The target is a tautomerase cis-CaaD-like domain-containing protein from Opisthokonta, and the sequence used here may be just one domain of it. The site is a mostly helical surface that mixes nonpolar and charged side chains.

Target sequence: MPLHRLFVPPTLYSDQDRKDIAAAITAIYISLKLPPFYVVVLFIDVPVTHYFVSGRNNDKFLRIGIEHIARQFSNEAAKRGFMDRYEAVLAPWTKDRGIDWEVQLTEDDRNLWNENGMSPPLPGTDDEELWRIQNKAVPYGSYKF

The starting design is a helical minibinder of 76 residues: NFDRLYRKYGKDFREFLEEKGKNFSLDEIEKQLDQLDEKSLFMAFVVILQNIPDMDDKERLRGFDVFDKVYIKIEQ

This is the structural model for those sequences.
Amino acid sequence: MPLHRLFVPPTLYSDQDRKDIAAAITAIYISLKLPPFYVVVLFIDVPVTHYFVSGRNNDKFLRIGIEHIARQFSNEAAKRGFMDRYEAVLAPWTKDRGIDWEVQLTEDDRNLWNENGMSPPLPGTDDEELWRIQNKAVPYGSYKF
Amino acid sequence: NFDRLYRKYGKDFREFLEEKGKNFSLDEIEKQLDQLDEKSLFMAFVVILQNIPDMDDKERLRGFDVFDKVYIKIEQ
Repeated sequence: MPLHRLFVPPTLYSDQDRKDIAAAITAIYISLKLPPFYVVVLFIDVPVTHYFVSGRNNDKFLRIGIEHIARQFSNEAAKRGFMDRYEAVLAPWTKDRGIDWEVQLTEDDRNLWNENGMSPPLPGTDDEELWRIQNKAVPYGSYKF
Repeated sequence: NFDRLYRKYGKDFREFLEEKGKNFSLDEIEKQLDQLDEKSLFMAFVVILQNIPDMDDKERLRGFDVFDKVYIKIEQ
């Protein structure tokens, strides 16, 4: 589960922009060999009159909150490498659009995570590979009974 | 190298998704891999990636294999 919450003024991104952003984000994790369905991207419209930056309304700001569960970063260099790649991938819709934006990521406890009612298989296992190939959380191990 | 490619071709990302997403061939991409220029490699990367969710299990496994080869080529 990579969860990407994008808090947007309603007019910031078109429907096509949203599809393209979601695809670009999903691509990052497919390249890291996660099951594609683990990637959830939500656009959360926040009316400009309810969106405050520095105490002022702002219609050209993007706030992204990311949660990672399925993988953990092994060191500080890996964390910075991911954040730099994330910024490069999203640059067409951030830097190139002349907006301000903020990205913040939290790593979560995998033992507090279910997919279709199941504790997900560990990284590098045949069962995770089954979920990756099928692109769906399916019964495995004791869950088959 | 992905940083640079997204900066250079990111404006065309939408066009790649629309124009090539329905009529690509994994076998042709793999066959021509060493001959693809930079733009074509990025296009192949984007097209494969966009279609992964819609493939059946056999095709998806093949798609992952070809995607990995394109990815390695871009990184070099």

Every structure and binding outcome described here is computed rather than measured. The starting design has no reliable predicted placement on the target. Each mutant carries a change in the binder and is compared with the working design, meaning the best one so far.

Does F64D make the binder–target association less stable? Yes, the predicted association is less stable. The change replaces a large aromatic side chain in the binder's fourth helix with a short, acidic one. Losing nonpolar surface may be the cost, but neither version can be placed reliably on the target, so there are no contacts to compare. F64 stays.

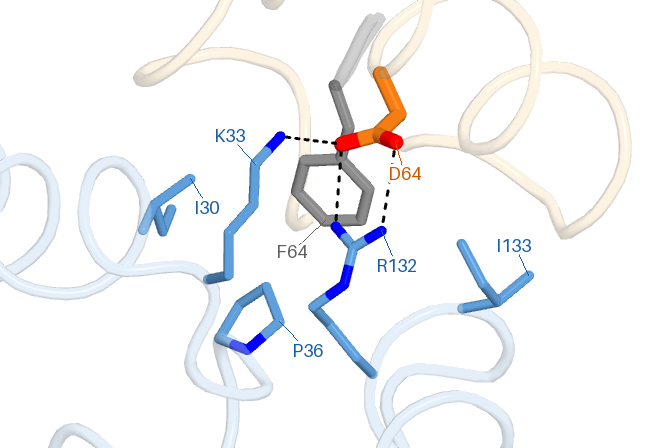
F64D with target I30, K33, P36, R132 and I133, with the old side chain in gray, the new one in orange and target residues in blue. Dashes in these pictures mark polar contacts in a single prediction; only those that persist from model to model count as bonds in the text.

Does Y6Q favour binding or disfavour it? It is predicted to disfavour it. Glutamine at this position in the binder's first helix can still form hydrogen bonds, but it lacks tyrosine's broad ring. The ring may be what matters, although this is only a guess while both placements remain uncertain. Y6 is retained.

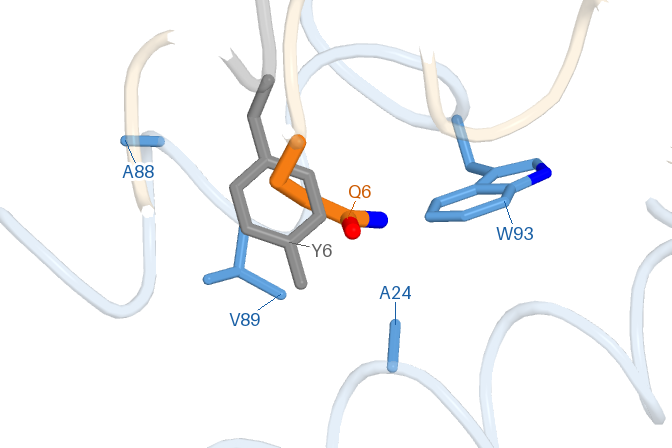
Y6Q with target A24, A88, V89 and W93.

Does F13H leave the target bound more firmly than the working design does? Yes, more firmly in the prediction. With a smaller, more polar ring in its first helix, the binder now takes up a definite position on the target. Its H13 only grazes target D20, too little contact to explain the gain. F13H is carried forward.

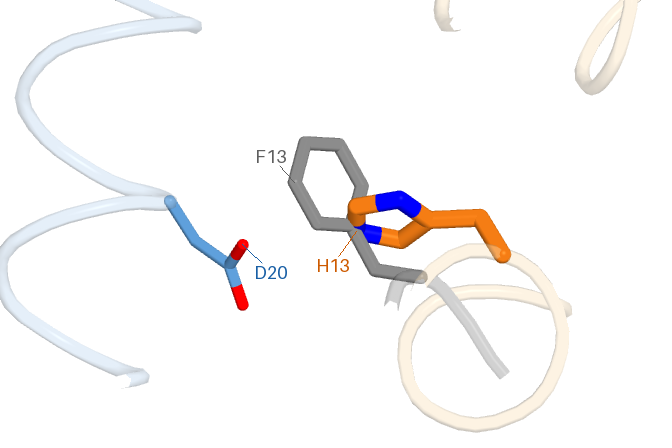
F13H beside target D20, with the old binder superimposed on the new placement.

How does I52K change binding to the target? It severely erodes predicted binding. I52, in the binder's third helix, rests against target I30, whereas the lysine mutant has no dependable placement. The likely reason is that a flexible, charged side chain is a poor partner for a nonpolar one. The working design keeps I52.

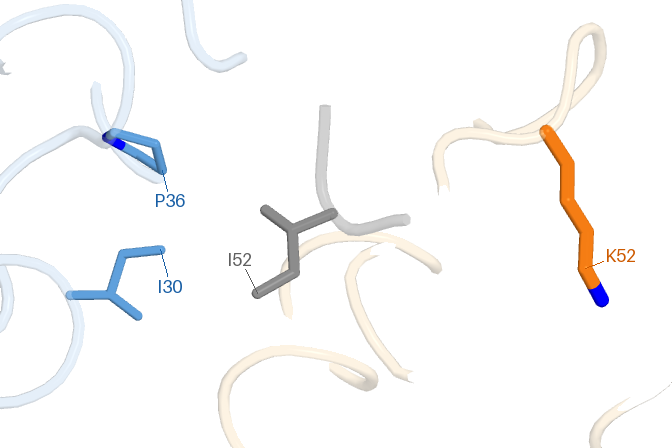
I52K with target I30 and P36, with the mutant overlaid on the earlier design's placement.

Is D68G harmful or helpful to the complex with the target? It is predicted to be very harmful. D68, in the binder's fourth helix, forms a salt bridge with target K33, and with glycine the binder's position becomes uncertain. Glycine removes the charge pair and also tends to loosen helices, so either effect could contribute. D68 stays.

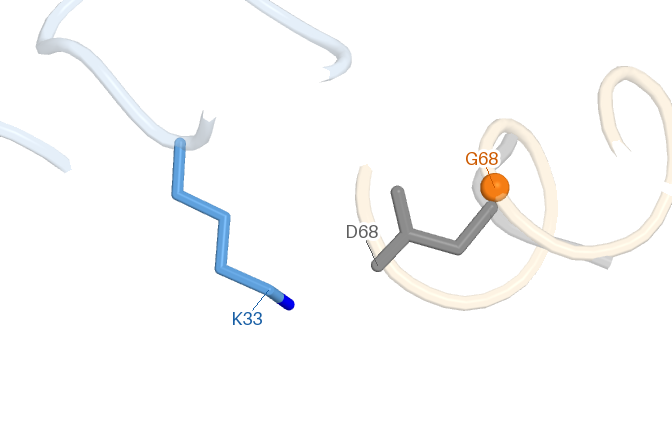
D68G and target K33, with the mutant overlaid on the earlier design's placement.

Does D3A make the association less stable? No, the modelled association becomes more stable. Near the start of the binder's first helix, D3 lies against target A88 and P92, while alanine touches only P92. A small methyl group probably suits this nonpolar spot better than a carboxylate, which prefers to be surrounded by water. D3A joins the working design.

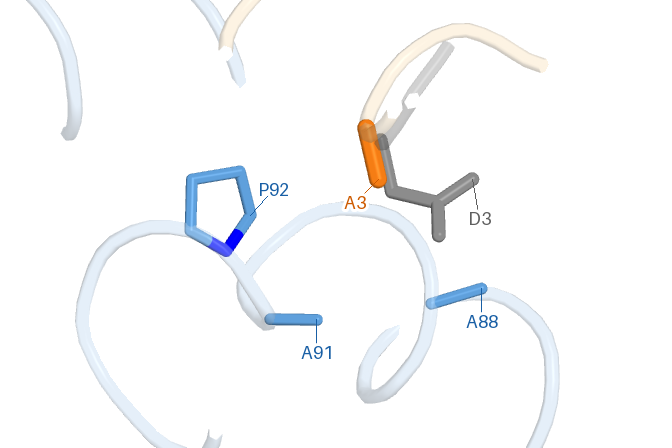
D3A with target A88, A91 and P92.

Does L49Y favour binding or disfavour it? Neither, the prediction suggests. L49, in the binder's third helix, covers target A23 and A27. Tyrosine keeps both and reaches target A24 too, but binder F45 loses its contact with A27. The gain and the loss may cancel, a reason to check the neighbours whenever a side chain grows. L49 is kept.

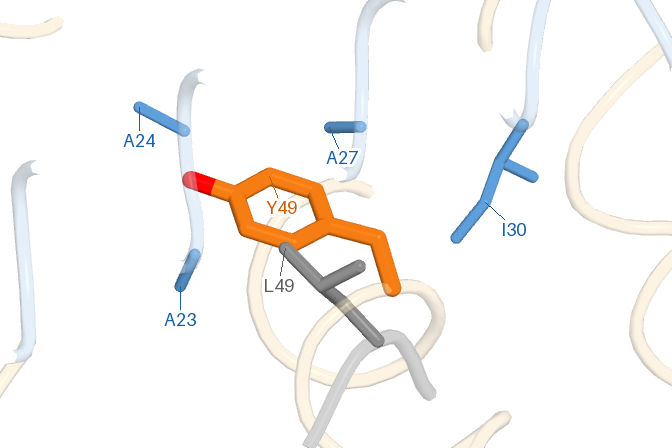
L49Y with target A23, A24, A27 and I30.

Is the target held more firmly with F67Y? No, about as firmly in the model. F67, in the binder's fourth helix, sits against target A27, I30 and S31. Tyrosine keeps the first two, gives up S31 and adds a hydrogen bond to the A27 backbone. Elsewhere, binder I52 gains contact with target P36, while binder Y71 stops packing against target R85. These exchanges appear to balance, and F67 remains.

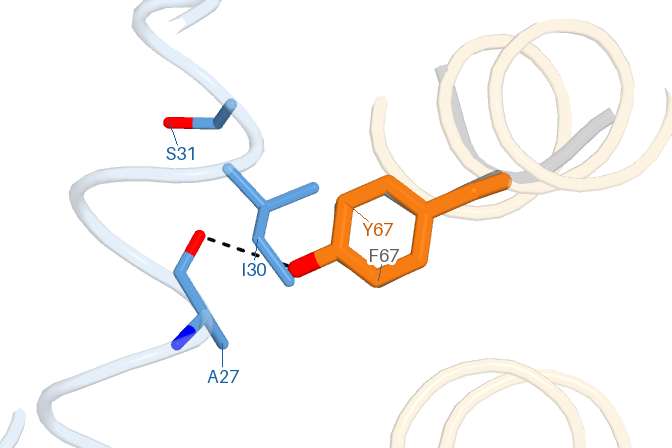
F67Y with target A27, I30 and S31.

What does A3L do to binding? It sharply erodes predicted binding. Binder A3 touches target P92, and leucine adds target A91. Across the interface, however, binder F67 loses contact with target A27, and binder Y71 no longer rests on target R85. The extra bulk may nudge the binder out of its preferred fit, which would agree with alanine also outperforming aspartate. A3 stays.

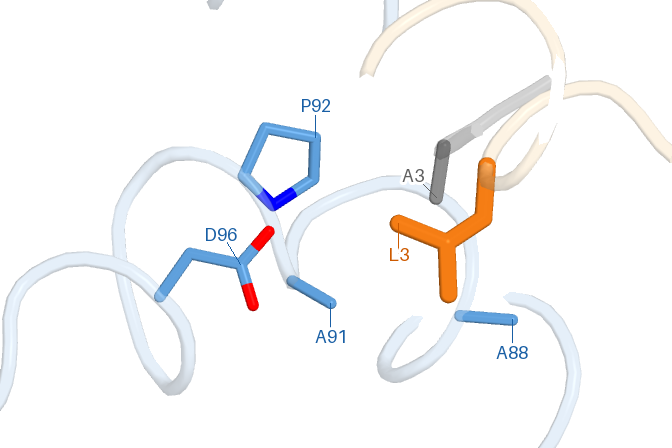
A3L with target A88, A91, P92 and D96.

Is V46S harmful or helpful to the complex? Helpful, by the prediction. Position 46 lies in the binder's third helix, and neither valine nor the smaller, polar serine makes a lasting contact with the target. Binder F67 also loses touch with target S31. The contacts do not explain the improvement, but V46S is carried forward.

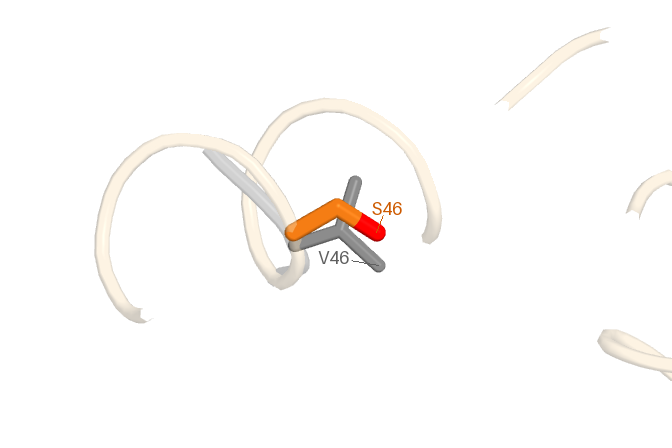
V46S, with no target residue near enough to be drawn.

Does D57P make the association less stable? No, computed stability is about the same. D57, in the binder's fourth helix, leans on target I133 and Q134, which proline only brushes. This suggests that neither the negative charge nor close packing is essential at this position. The working design retains D57.

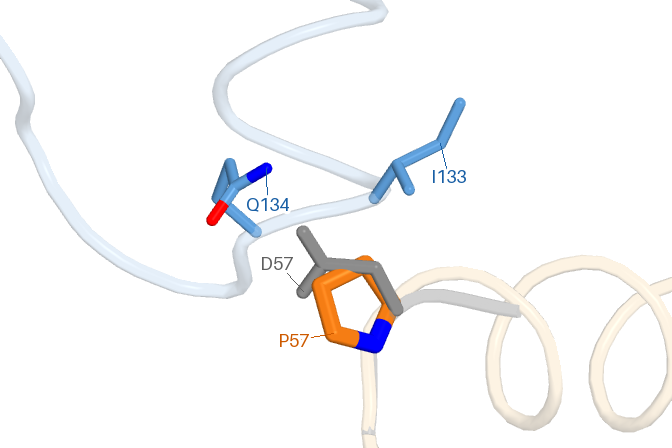
D57P with target I133 and Q134.

Does R7H favour binding or disfavour it? The model says it disfavours it. R7, in the binder's first helix, lies against target D96 and forms a salt bridge with it. Histidine is shorter and mostly uncharged, and it hardly reaches D96. Losing the charge pair is the probable cost, and R7 stays.

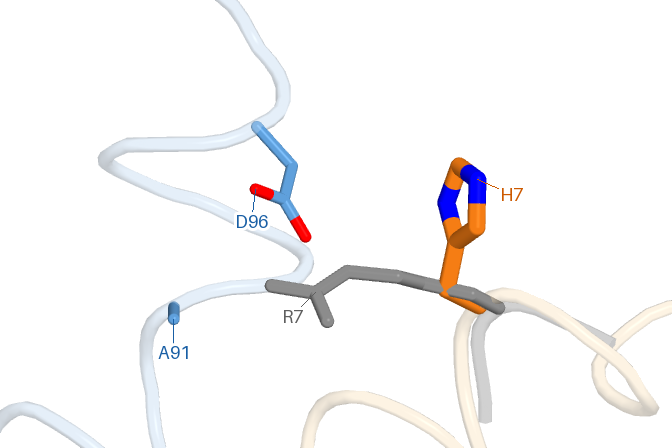
R7H with target A91 and D96.

Does D57I leave the target more firmly bound? No, less firmly in the prediction. Isoleucine meets target I133 and Q134 just as aspartate does, so the contacts alone give no explanation. Since proline is tolerated, loss of charge is unlikely to be the whole cause; a bulky, branched side chain may fit this part of the binder poorly. D57 is kept.

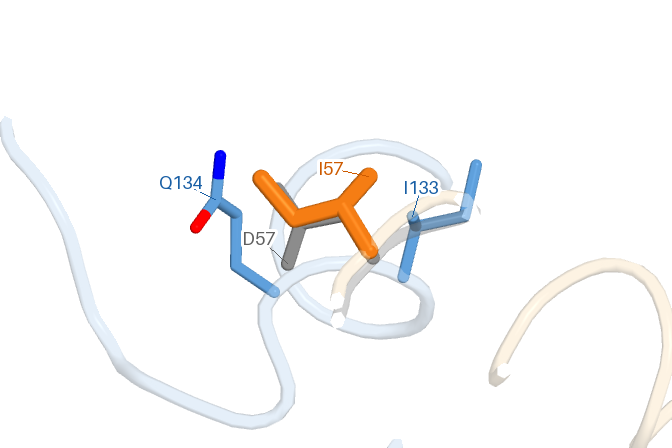
D57I with target I133 and Q134.

How does R7E change binding to the target? It erodes modelled binding. The salt bridge between binder R7 and target D96 gives way to two negative charges close together, which should repel. Taken with the histidine mutant, this points to a preference for a long, positive side chain here. R7 remains.

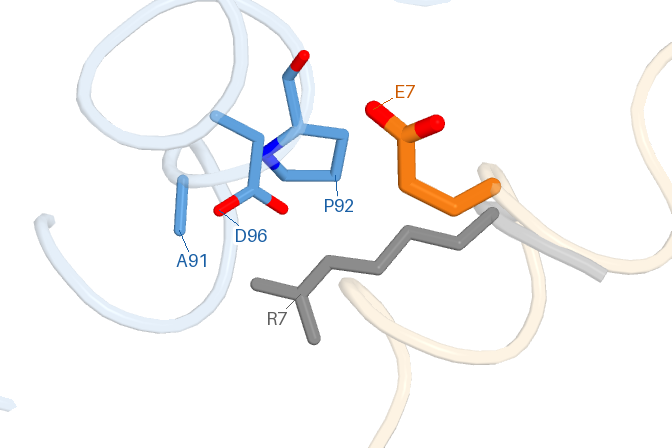
R7E with target A91, P92 and D96.

Is F67L harmful or helpful to the complex? Very harmful, according to the prediction. Binder F67 rests on target A27 and I30, but the leucine mutant cannot be placed with confidence. Tyrosine is tolerated here and leucine is not, which suggests that the position needs the reach and flat face of an aromatic ring as well as nonpolar character. F67 stays.

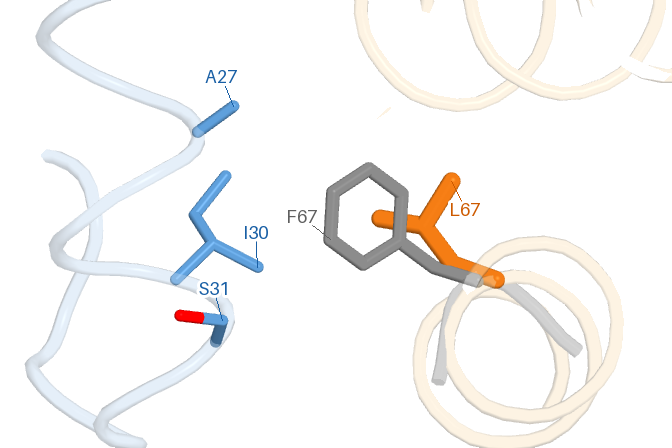
F67L with target A27, I30 and S31.

Does F2L make the association less stable? No, it is predicted to become more stable. Neither phenylalanine nor leucine, at the beginning of the binder's first helix, keeps a steady hold on any target residue. An effect on the binder's own packing is possible, but the contacts leave the gain unexplained. F2L enters the working design.

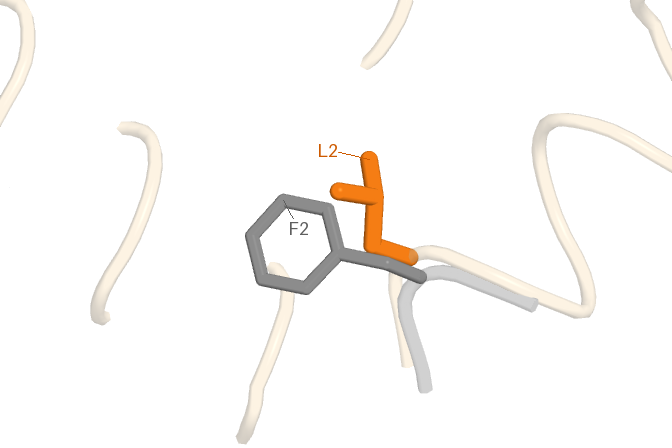
F2L, with no target residue close enough to show.

Does R14V favour binding or disfavour it? Neither, it seems from the model. R14, in the binder's first helix, touches target Q16 and forms a salt bridge with target D20. Valine keeps only the Q16 contact. This bridge apparently adds little, perhaps because water competes for both charges, so not every salt bridge deserves equal weight. R14 is retained.

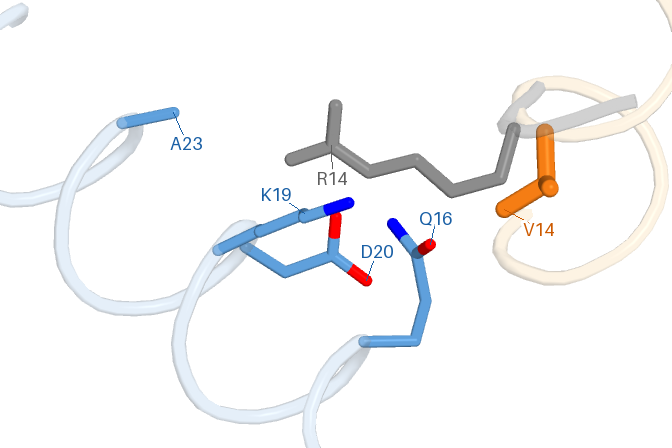
R14V with target Q16, K19, D20 and A23.

The best design overall carries F2L+D3A+F13H+V46S. It ranks far above the starting design in predicted binding, and its interface is modelled with confidence.

Final sequence: NLARLYRKYGKDHREFLEEKGKNFSLDEIEKQLDQLDEKSLFMAFSVILQNIPDMDDKERLRGFDVFDKVYIKIEQ

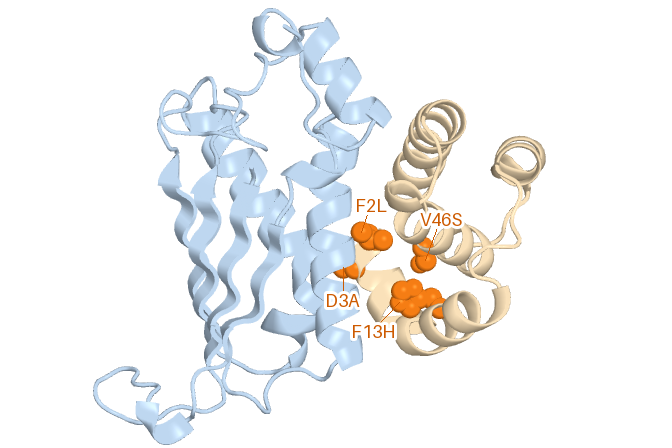
The whole final complex, with the target in pale blue, the binder in pale orange and the side chains that differ from the start as orange spheres.

For this target, the predictions favour a nonpolar centre supplied by the binder's third and fourth helices. Binder F45, L49 and F67 gather around target A27, binder I52 meets target P36, and binder F64 lies against target I30, P36 and R132. Binder position 67 does best with an aromatic ring, position 49 accepts leucine or tyrosine, and positions 52 and 64 prefer their nonpolar residues to the charged ones tried. Binder Y6, which outperforms glutamine, extends the packing to target D20, A24 and W93. Binder R60 hydrogen-bonds to the backbone of target I133 and Q134, and binder Y71 to the target's R85, although no mutant tests either.

Around that centre, the predictions favour two charge pairs: binder R7 with target D96, and binder D68 with target K33. The pair between binder R14 and target D20 seems dispensable. Histidine is preferred to phenylalanine at binder position 13, where it hydrogen-bonds to target D20 in the final model, and position 3 does best with a small alanine against target P92. Binder L2 and S46 are favoured without any steady target contact.

The choices to avoid, as far as the predictions go, are bulk or negative charge at binder position 3, histidine or glutamate at 7, isoleucine at 57, leucine at 67, glycine at 68, and charged side chains in the nonpolar centre.